Designing a minibinder against trafficking protein particle complex subunit 2-like protein

The target was trafficking protein particle complex subunit 2-like protein from the PX clade, possibly a single domain of it. Its binding site combined helix, strand and loop residues.

Target sequence: MIVCIAIIGRQNEPLFLRTYTDAEGEEEEDANLRLHNIVHSSLDVVGERKVGRKGASGAADVSTDMFLGHLCPIDEYRVYGYMTSTRLKLLAVLEDVNDIREPELKRVFSTVHNFYVNYLRNPFSPLAKPVDSAKFRLSVDRQINDYNS

Starting binder, 71 residues: SRAARLRREMEIIAREFESVATPRDRSAFAWLVFAFREYPSSPKALDEQWAQLERLRRVLRERLRELRRAQ

In silico complex, binder last:
């Protein structure tokens, strides 16, 4: 299950972060703050990864390599990454299970990225600032809930 | 209030250390502000944010002292 999805700017600043946890037996705020820290810590691993603009396996497959794959394990979770040509980063924190569906995860990243691009086309959206849109948040929530169903 | 004090201290740090902050420091500060906006009234979250602010302040003050010695 995806427990956290985040959008991170070029300067590694947070633009959006949502959590999807069942932490009802413990303080939900503590679980959410831990996920914030997991996402922030994972950005060092993103900086170490070569984006597929050079093509690790060949010359021509740059655009299909926006998906960074598995970045790192932290606590009981796995972190997956996605980076665009503009150095926008998307991170997903998943429960550490045996069978993570990478093709579906790629589609989640692509879909959430499209939501963000559409959000930016709004002339009232502030540049380089955290997302402030209930419509955007609900669209992301629907996509994540579909993946987690 | 503790939340108001934390907000003022964040503003002070943003101004005082602009010239010495690295991109990594700016990222750490942006994450602190983001978490504060998500949990502005939780006592436990405020304690965590305050601890993170103090760690950042210590790093930036040491960097400023080193810059002054290099003169």

The site included a largely nonpolar patch (target I8, P14, F16, L17, V39, L43 and P130, with histidines H36 and H40) and an acidic helical stretch (target E26, E29 and D30) beside L33. All structures and binding outcomes described here were predicted by computation, and none came from an experiment. Each trial made substitutions in the parent sequence, the best design up to that point, and was compared with it.

Trial 1. A30K/W31N ranked far lower than the parent sequence, and no reliable binding pose emerged. In the parent, W31 on the binder's second helix lay against target I8, P14, L17, H36, V39, H40 and L43 and hydrogen-bonded to the N12 backbone. A small, polar asparagine probably could not cover that surface, although the lysine beside target E13 may also have contributed.

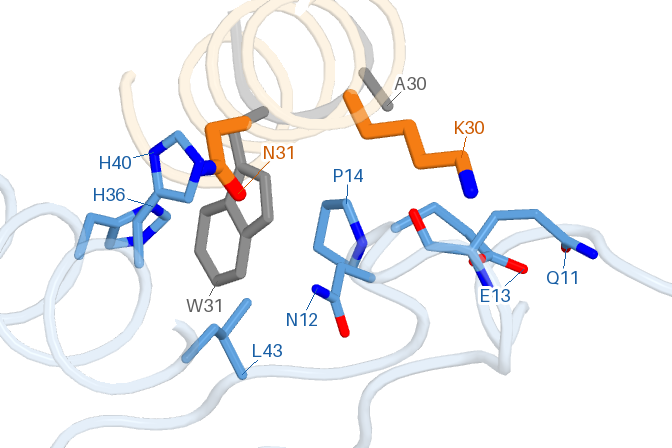
A30K/W31N overlaid on the parent's pose near target E13, P14 and H40, with old side chains gray, new ones orange and target residues blue. Throughout, dashed lines are the polar contacts of just the one model drawn; the description keeps to bonds found in a majority of the models.

Trial 2. R24I/F34I/E48M was predicted to be strongly deleterious, leaving the binder's placement uncertain. Binder R24 had formed a salt bridge with target D44, F34 had rested against target P14, F16, L17, H36 and P130, and E48 had grazed target N37. A charge pair and an aromatic ring disappeared together, so their costs could not be separated.

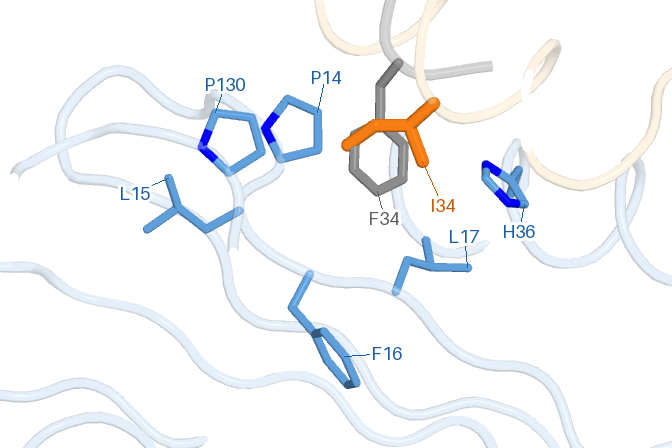
F34I beside target P14, F16, L17, H36 and P130.

Trial 3. S27G/W31I/F34A came out far behind in the prediction, with no dependable model of the complex. Both binder aromatics on the nonpolar patch shrank, and S27 lost its side chain beside target N12. Isoleucine and alanine are nonpolar too, which suggested that size and shape mattered as well, though glycine may also have loosened the helix.

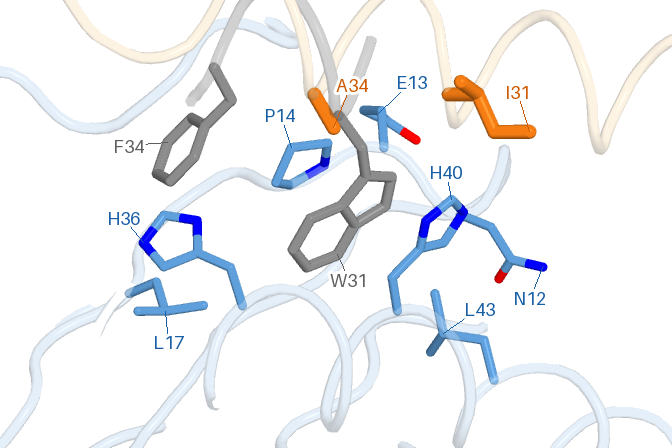
W31I/F34A overlaid on the parent's pose near target P14, L17, H36 and L43.

Trial 4. R24E/A30S was disfavored by the calculation. Reversing the charge at binder position 24 removed the salt bridge to target D44, and the glutamate found no lasting partner. Binder S30 only brushed target E13 and P14, where alanine had packed against E13. The lost charge pair was a plausible cause, and new packing of binder S42 against target E29 did not compensate.

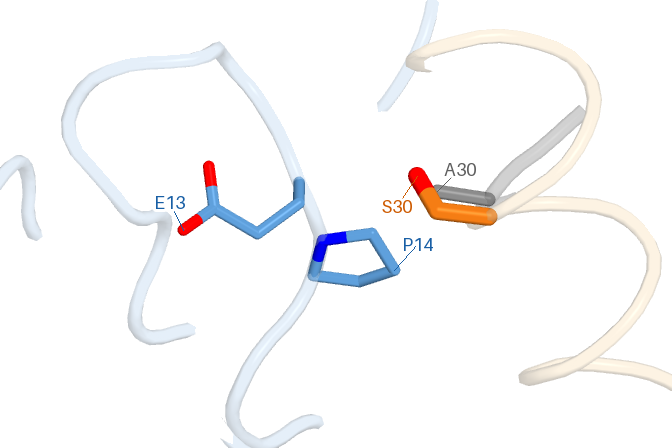
A30S beside target E13 and P14.

Trial 5. A28V/F34R ranked lower. Binder R34 still lay against target P14, L17 and H36 and added a hydrogen bond to the L17 backbone, but it gave up F16 and P130. Arginine's long aliphatic stem seemed a partial substitute for the ring. Binder V28 lost alanine's faint contact with target H40.

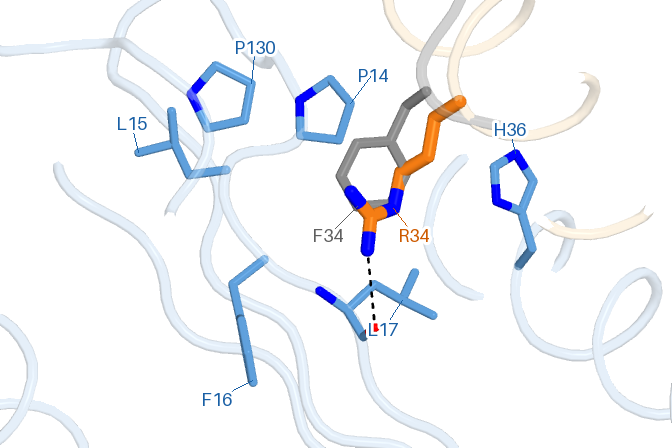
F34R among target P14, F16, L17, H36 and P130.

Trial 6. A30Y/A35S was predicted to be neutral, and the parent sequence was kept. Binder Y30 leaned on target E13 as alanine had, while position 35 stayed at the fringe of target H36. Extra packing elsewhere, including binder R37 against target P130, brought no net gain. Position 30 apparently had room for a large side chain.

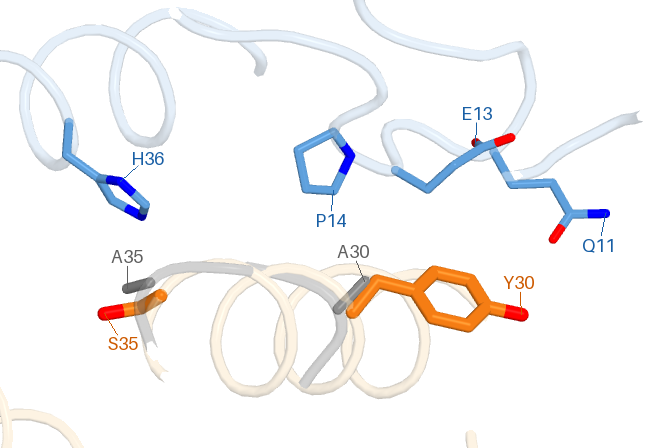
A30Y/A35S near target Q11, E13, P14 and H36.

Trial 7. A30K/Y39V was heavily disfavored, and the calculation settled on no convincing pose. Binder Y39, in a loop, had hydrogen-bonded to target N32 and packed against N32 and L33. Valine has neither the reach nor the hydroxyl of tyrosine, but A30K was also present in trial 1, so the lysine remained a suspect.

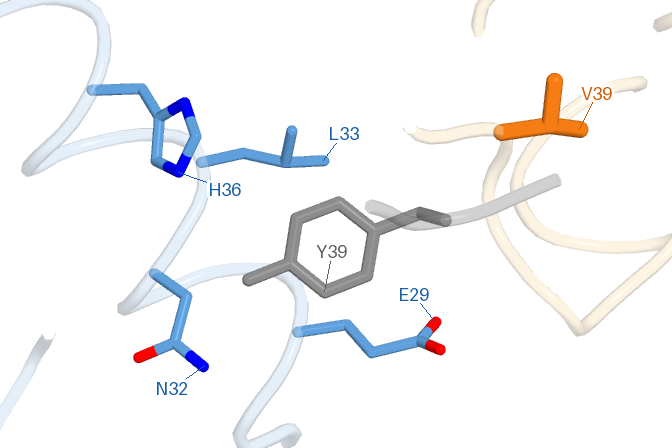
Y39V overlaid on the parent's pose near target E29, N32, L33 and H36.

Trial 8. F34V/S42A came out far behind. Binder V34 reached only target H36, leaving P14, F16, L17 and P130. In the binder's loop, A42 traded serine's hydrogen bond to target E29 for packing against D30. New hydrogen bonds from binder S27 and S41 did not rescue the variant, plausibly because valine left much of the patch uncovered.

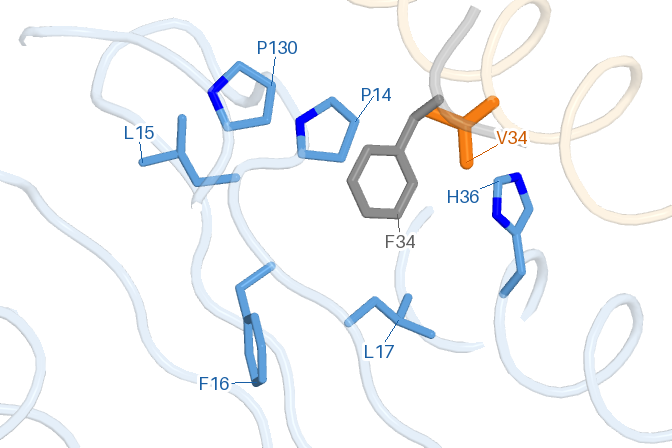
F34V with target P14, F16, L17, H36 and P130.

Trial 9. A30Q/E48K was predicted to be deleterious. Binder K48, on the third helix, gained a salt bridge to target D30 in place of a glancing contact with N37, while binder Q30 only skimmed target E13 and P14. These contacts did not clearly explain the decline, and an added salt bridge was evidently no guarantee of a higher rank.

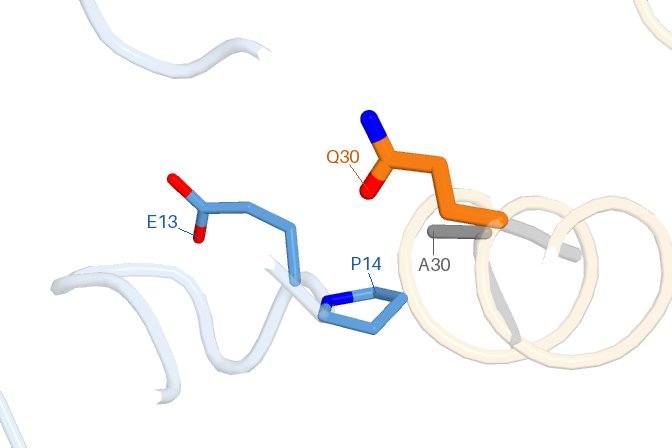
A30Q next to target E13 and P14.

Trial 10. S27N/W31D ranked far lower and could not be placed reliably on the target. Both original binder residues had hydrogen-bonded to the backbone of target N12. Aspartate also put a short, charged group where tryptophan had covered target I8, L17 and L43. Burying a charge is costly, making this the likelier cause.

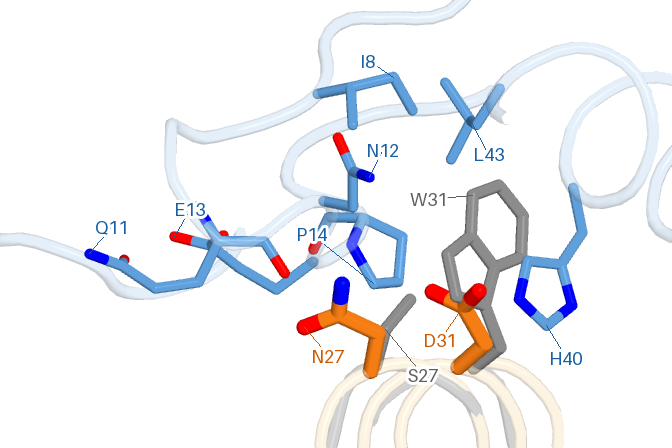
S27N/W31D overlaid on the parent's pose near target I8, N12, P14 and L43.

Trial 11. R24K/F34Y/Y39R was strongly disfavored by the calculation, with no trustworthy pose. Lysine kept the binder's positive charge and tyrosine kept a ring at position 34, so those substitutions looked mild. The added hydroxyl may nevertheless have suited the nonpolar patch poorly, or arginine may have failed to replace binder Y39 against target N32 and L33.

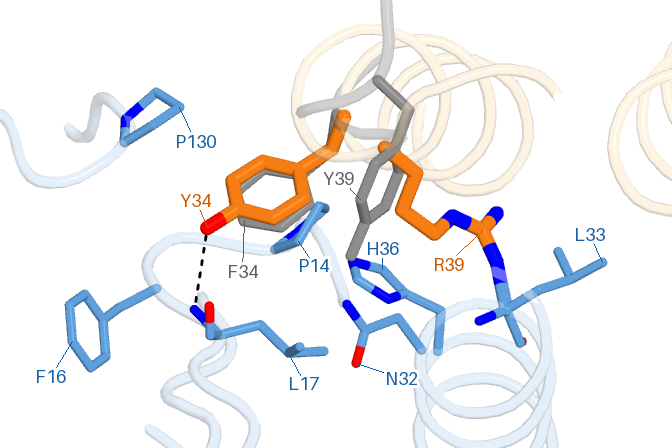
F34Y/Y39R near target P14, L17, N32, L33 and H36.

Trial 12. A30I/F34V fell far behind in the prediction, and its binding geometry was unresolved. As in trial 8, valine was probably too short to span target P14, F16, L17 and P130. Both new residues also branch at the beta carbon, which may have destabilized the binder's second helix.

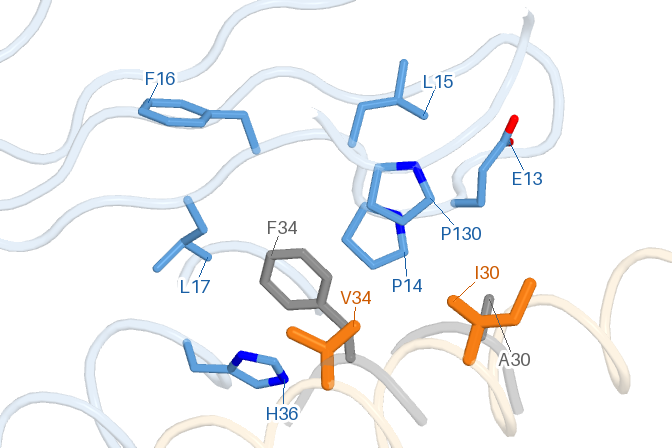
A30I/F34V beside target E13, P14, F16, L17 and P130.

Trial 13. S27Y/F34L/Y39I was predicted to be highly deleterious and gave no well-defined complex. The binder lost the rings that had met the nonpolar patch and target N32 and L33, while gaining bulk beside target N12. Either lost packing or crowding could have been responsible. The starting design was still the parent sequence.

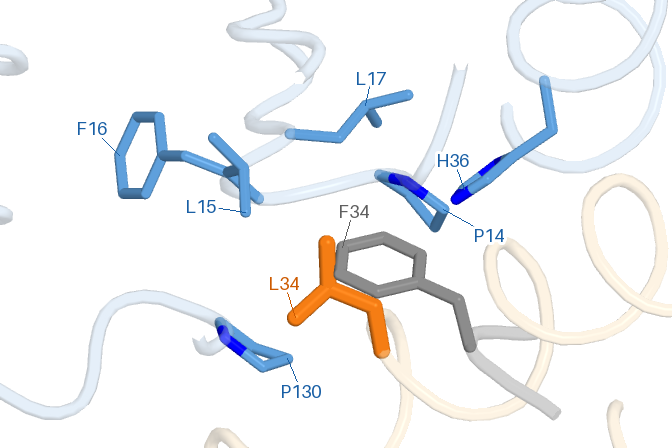
F34L among target P14, F16, L17, H36 and P130.

Trial 14. A28D/S42T came out ahead in the prediction and became the parent sequence. Where alanine had hardly reached target H40, binder D28 packed against it and formed a hydrogen bond, a natural pairing of carboxylate and histidine. Binder T42 lost serine's hydrogen bond to target E29, while binder Y39 gained one to target H36. The contacts pointed toward D28, but neither substitution was tried alone.

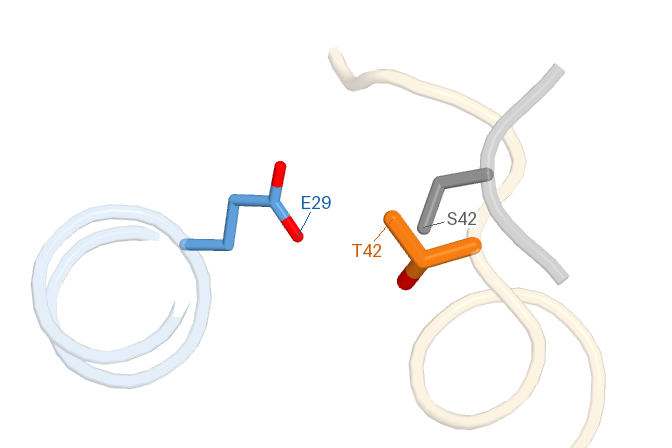
S42T beside target E29.

Trial 15. A21G/P40S ranked lower than the new parent. Binder position 21 had no lasting target contact before or after. Binder S40 and S41 gained hydrogen bonds to target E29, but the binder lost its A30 packing with target E13, A45 packing with L33 and Y39 hydrogen bond to H36. Both substitutions can loosen loops, which may have outweighed the new bonds.

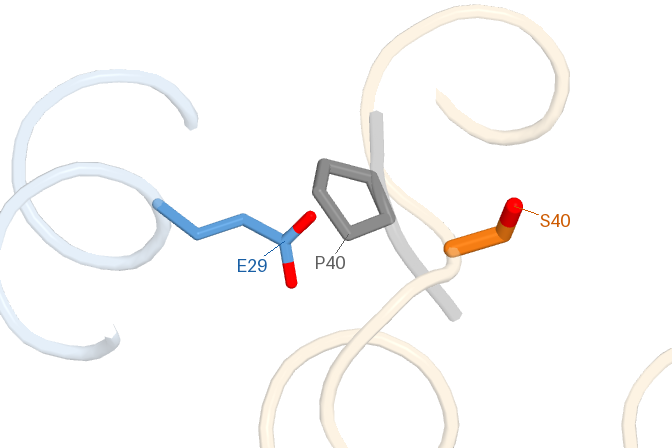
P40S next to target E29.

Trial 16. A45S/Q49L was favored by the calculation and carried forward. On the binder's third helix, S45 exchanged alanine's packing against target L33 for hydrogen bonds to target E29 and D30. Binder L49 now covered L33, whereas glutamine had made no steady contact. The pair seemed complementary, offering a hydroxyl to the acids and a hydrocarbon to the leucine. The gain came despite losses that included the salt bridge from binder K44 to target D30.

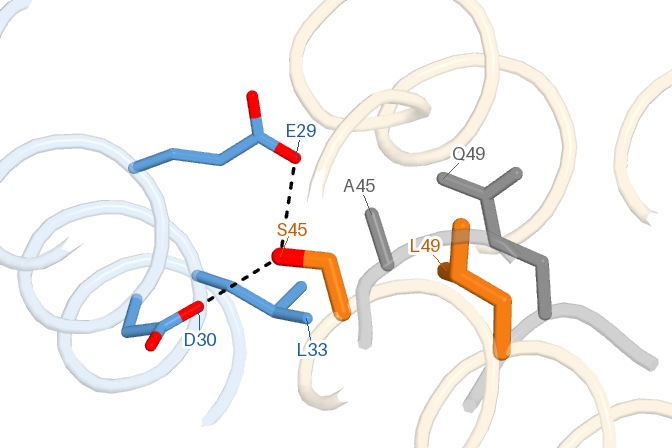
A45S/Q49L with target E29, D30 and L33.

Trial 17. E16T/A35G/E38N was predicted to be beneficial and joined the parent sequence. Binder position 16, on the first helix, stayed out of contact; G35 eased away from target H36; and N38 lost glutamate's slight contact with target E29. The contacts did not explain the gain, although removing two glutamates may have reduced repulsion from the acidic stretch.

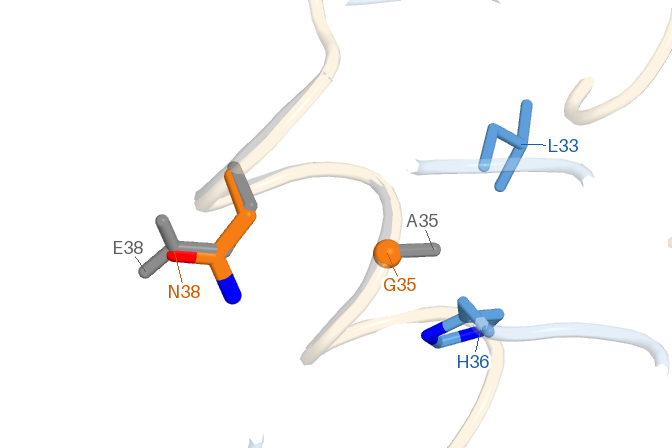
A35G/E38N near target L33 and H36.

Trial 18. D28L/N38M/L49W ranked far lower, with no credible pose. Leucine could not reproduce the hydrogen bond from binder D28 to target H40, and tryptophan may have been too bulky where binder L49 met target L33. Binder N38 had lacked a stable target partner, but an effect of methionine could not be excluded.

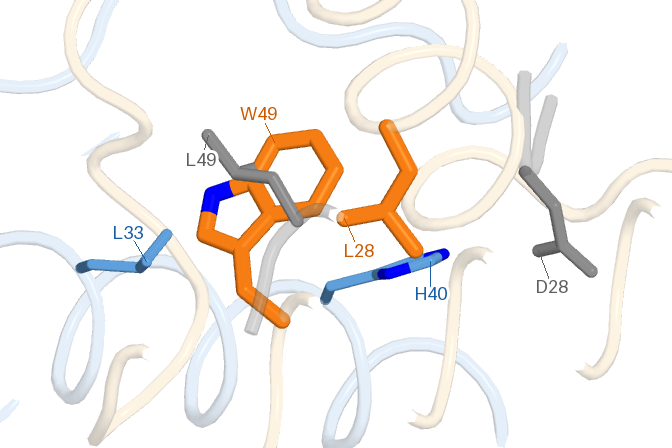
D28L/L49W overlaid on the parent's pose near target L33 and H40.

Trial 19. W31E/Y39N came out far behind, and the binder's position was again uncertain. Glutamate brought charge to the nonpolar surface that binder W31 had covered, while asparagine replaced the ring lying against target E29, N32, L33 and H36. The variant probably lost packing in both parts of the site.

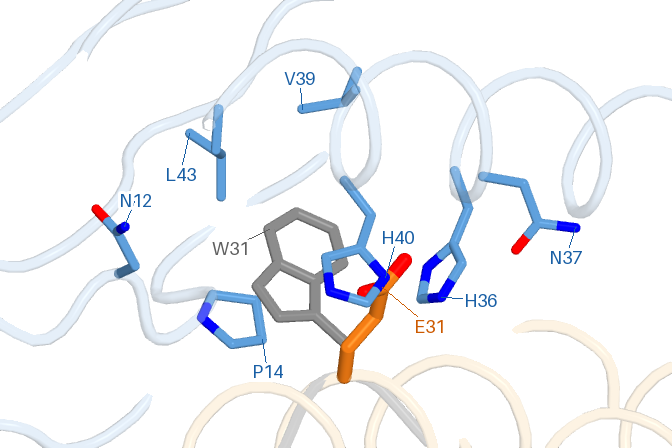
W31E overlaid on the parent's pose near target P14, H36, V39, H40 and L43.

The best design was the one from trial 17, carrying E16T/A28D/A35G/E38N/S42T/A45S/Q49L. It ranked far higher than the start in predicted binding, and its interface was modelled with confidence.

Final sequence: SRAARLRREMEIIARTFESVATPRDRSDFAWLVFGFRNYPSTPKSLDELWAQLERLRRVLRERLRELRRAQ

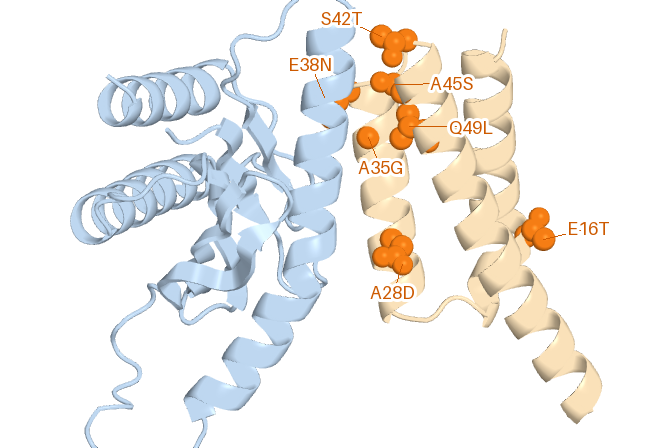
The final complex, with the target pale blue, the binder pale orange and side chains that differ from the start as orange spheres.

The predictions favored large aromatic side chains at binder positions 31 and 34, tryptophan and phenylalanine respectively, over the target's nonpolar patch, with binder Y39 against target N32 and L33. Every variant that replaced one of these ranked lower, though always alongside other substitutions. Around them, the preferred design kept polar partners: binder R24 for target D44, S27 for the N12 backbone and D28 for H40.

Along the acidic stretch, the calculation favored a design with small hydroxyl residues, binder T42 and S45, facing target E29 and D30, and a medium-sized nonpolar residue, binder L49, on target L33. Binder E48 and Q52 added hydrogen bonds to target N37. The predictions argued against shrinking or charging the aromatic positions and, more tentatively, against an acid at binder position 24, lysine at 30, extra bulk at 49 and looser loops. New polar contacts did not make up for lost coverage of the nonpolar patch.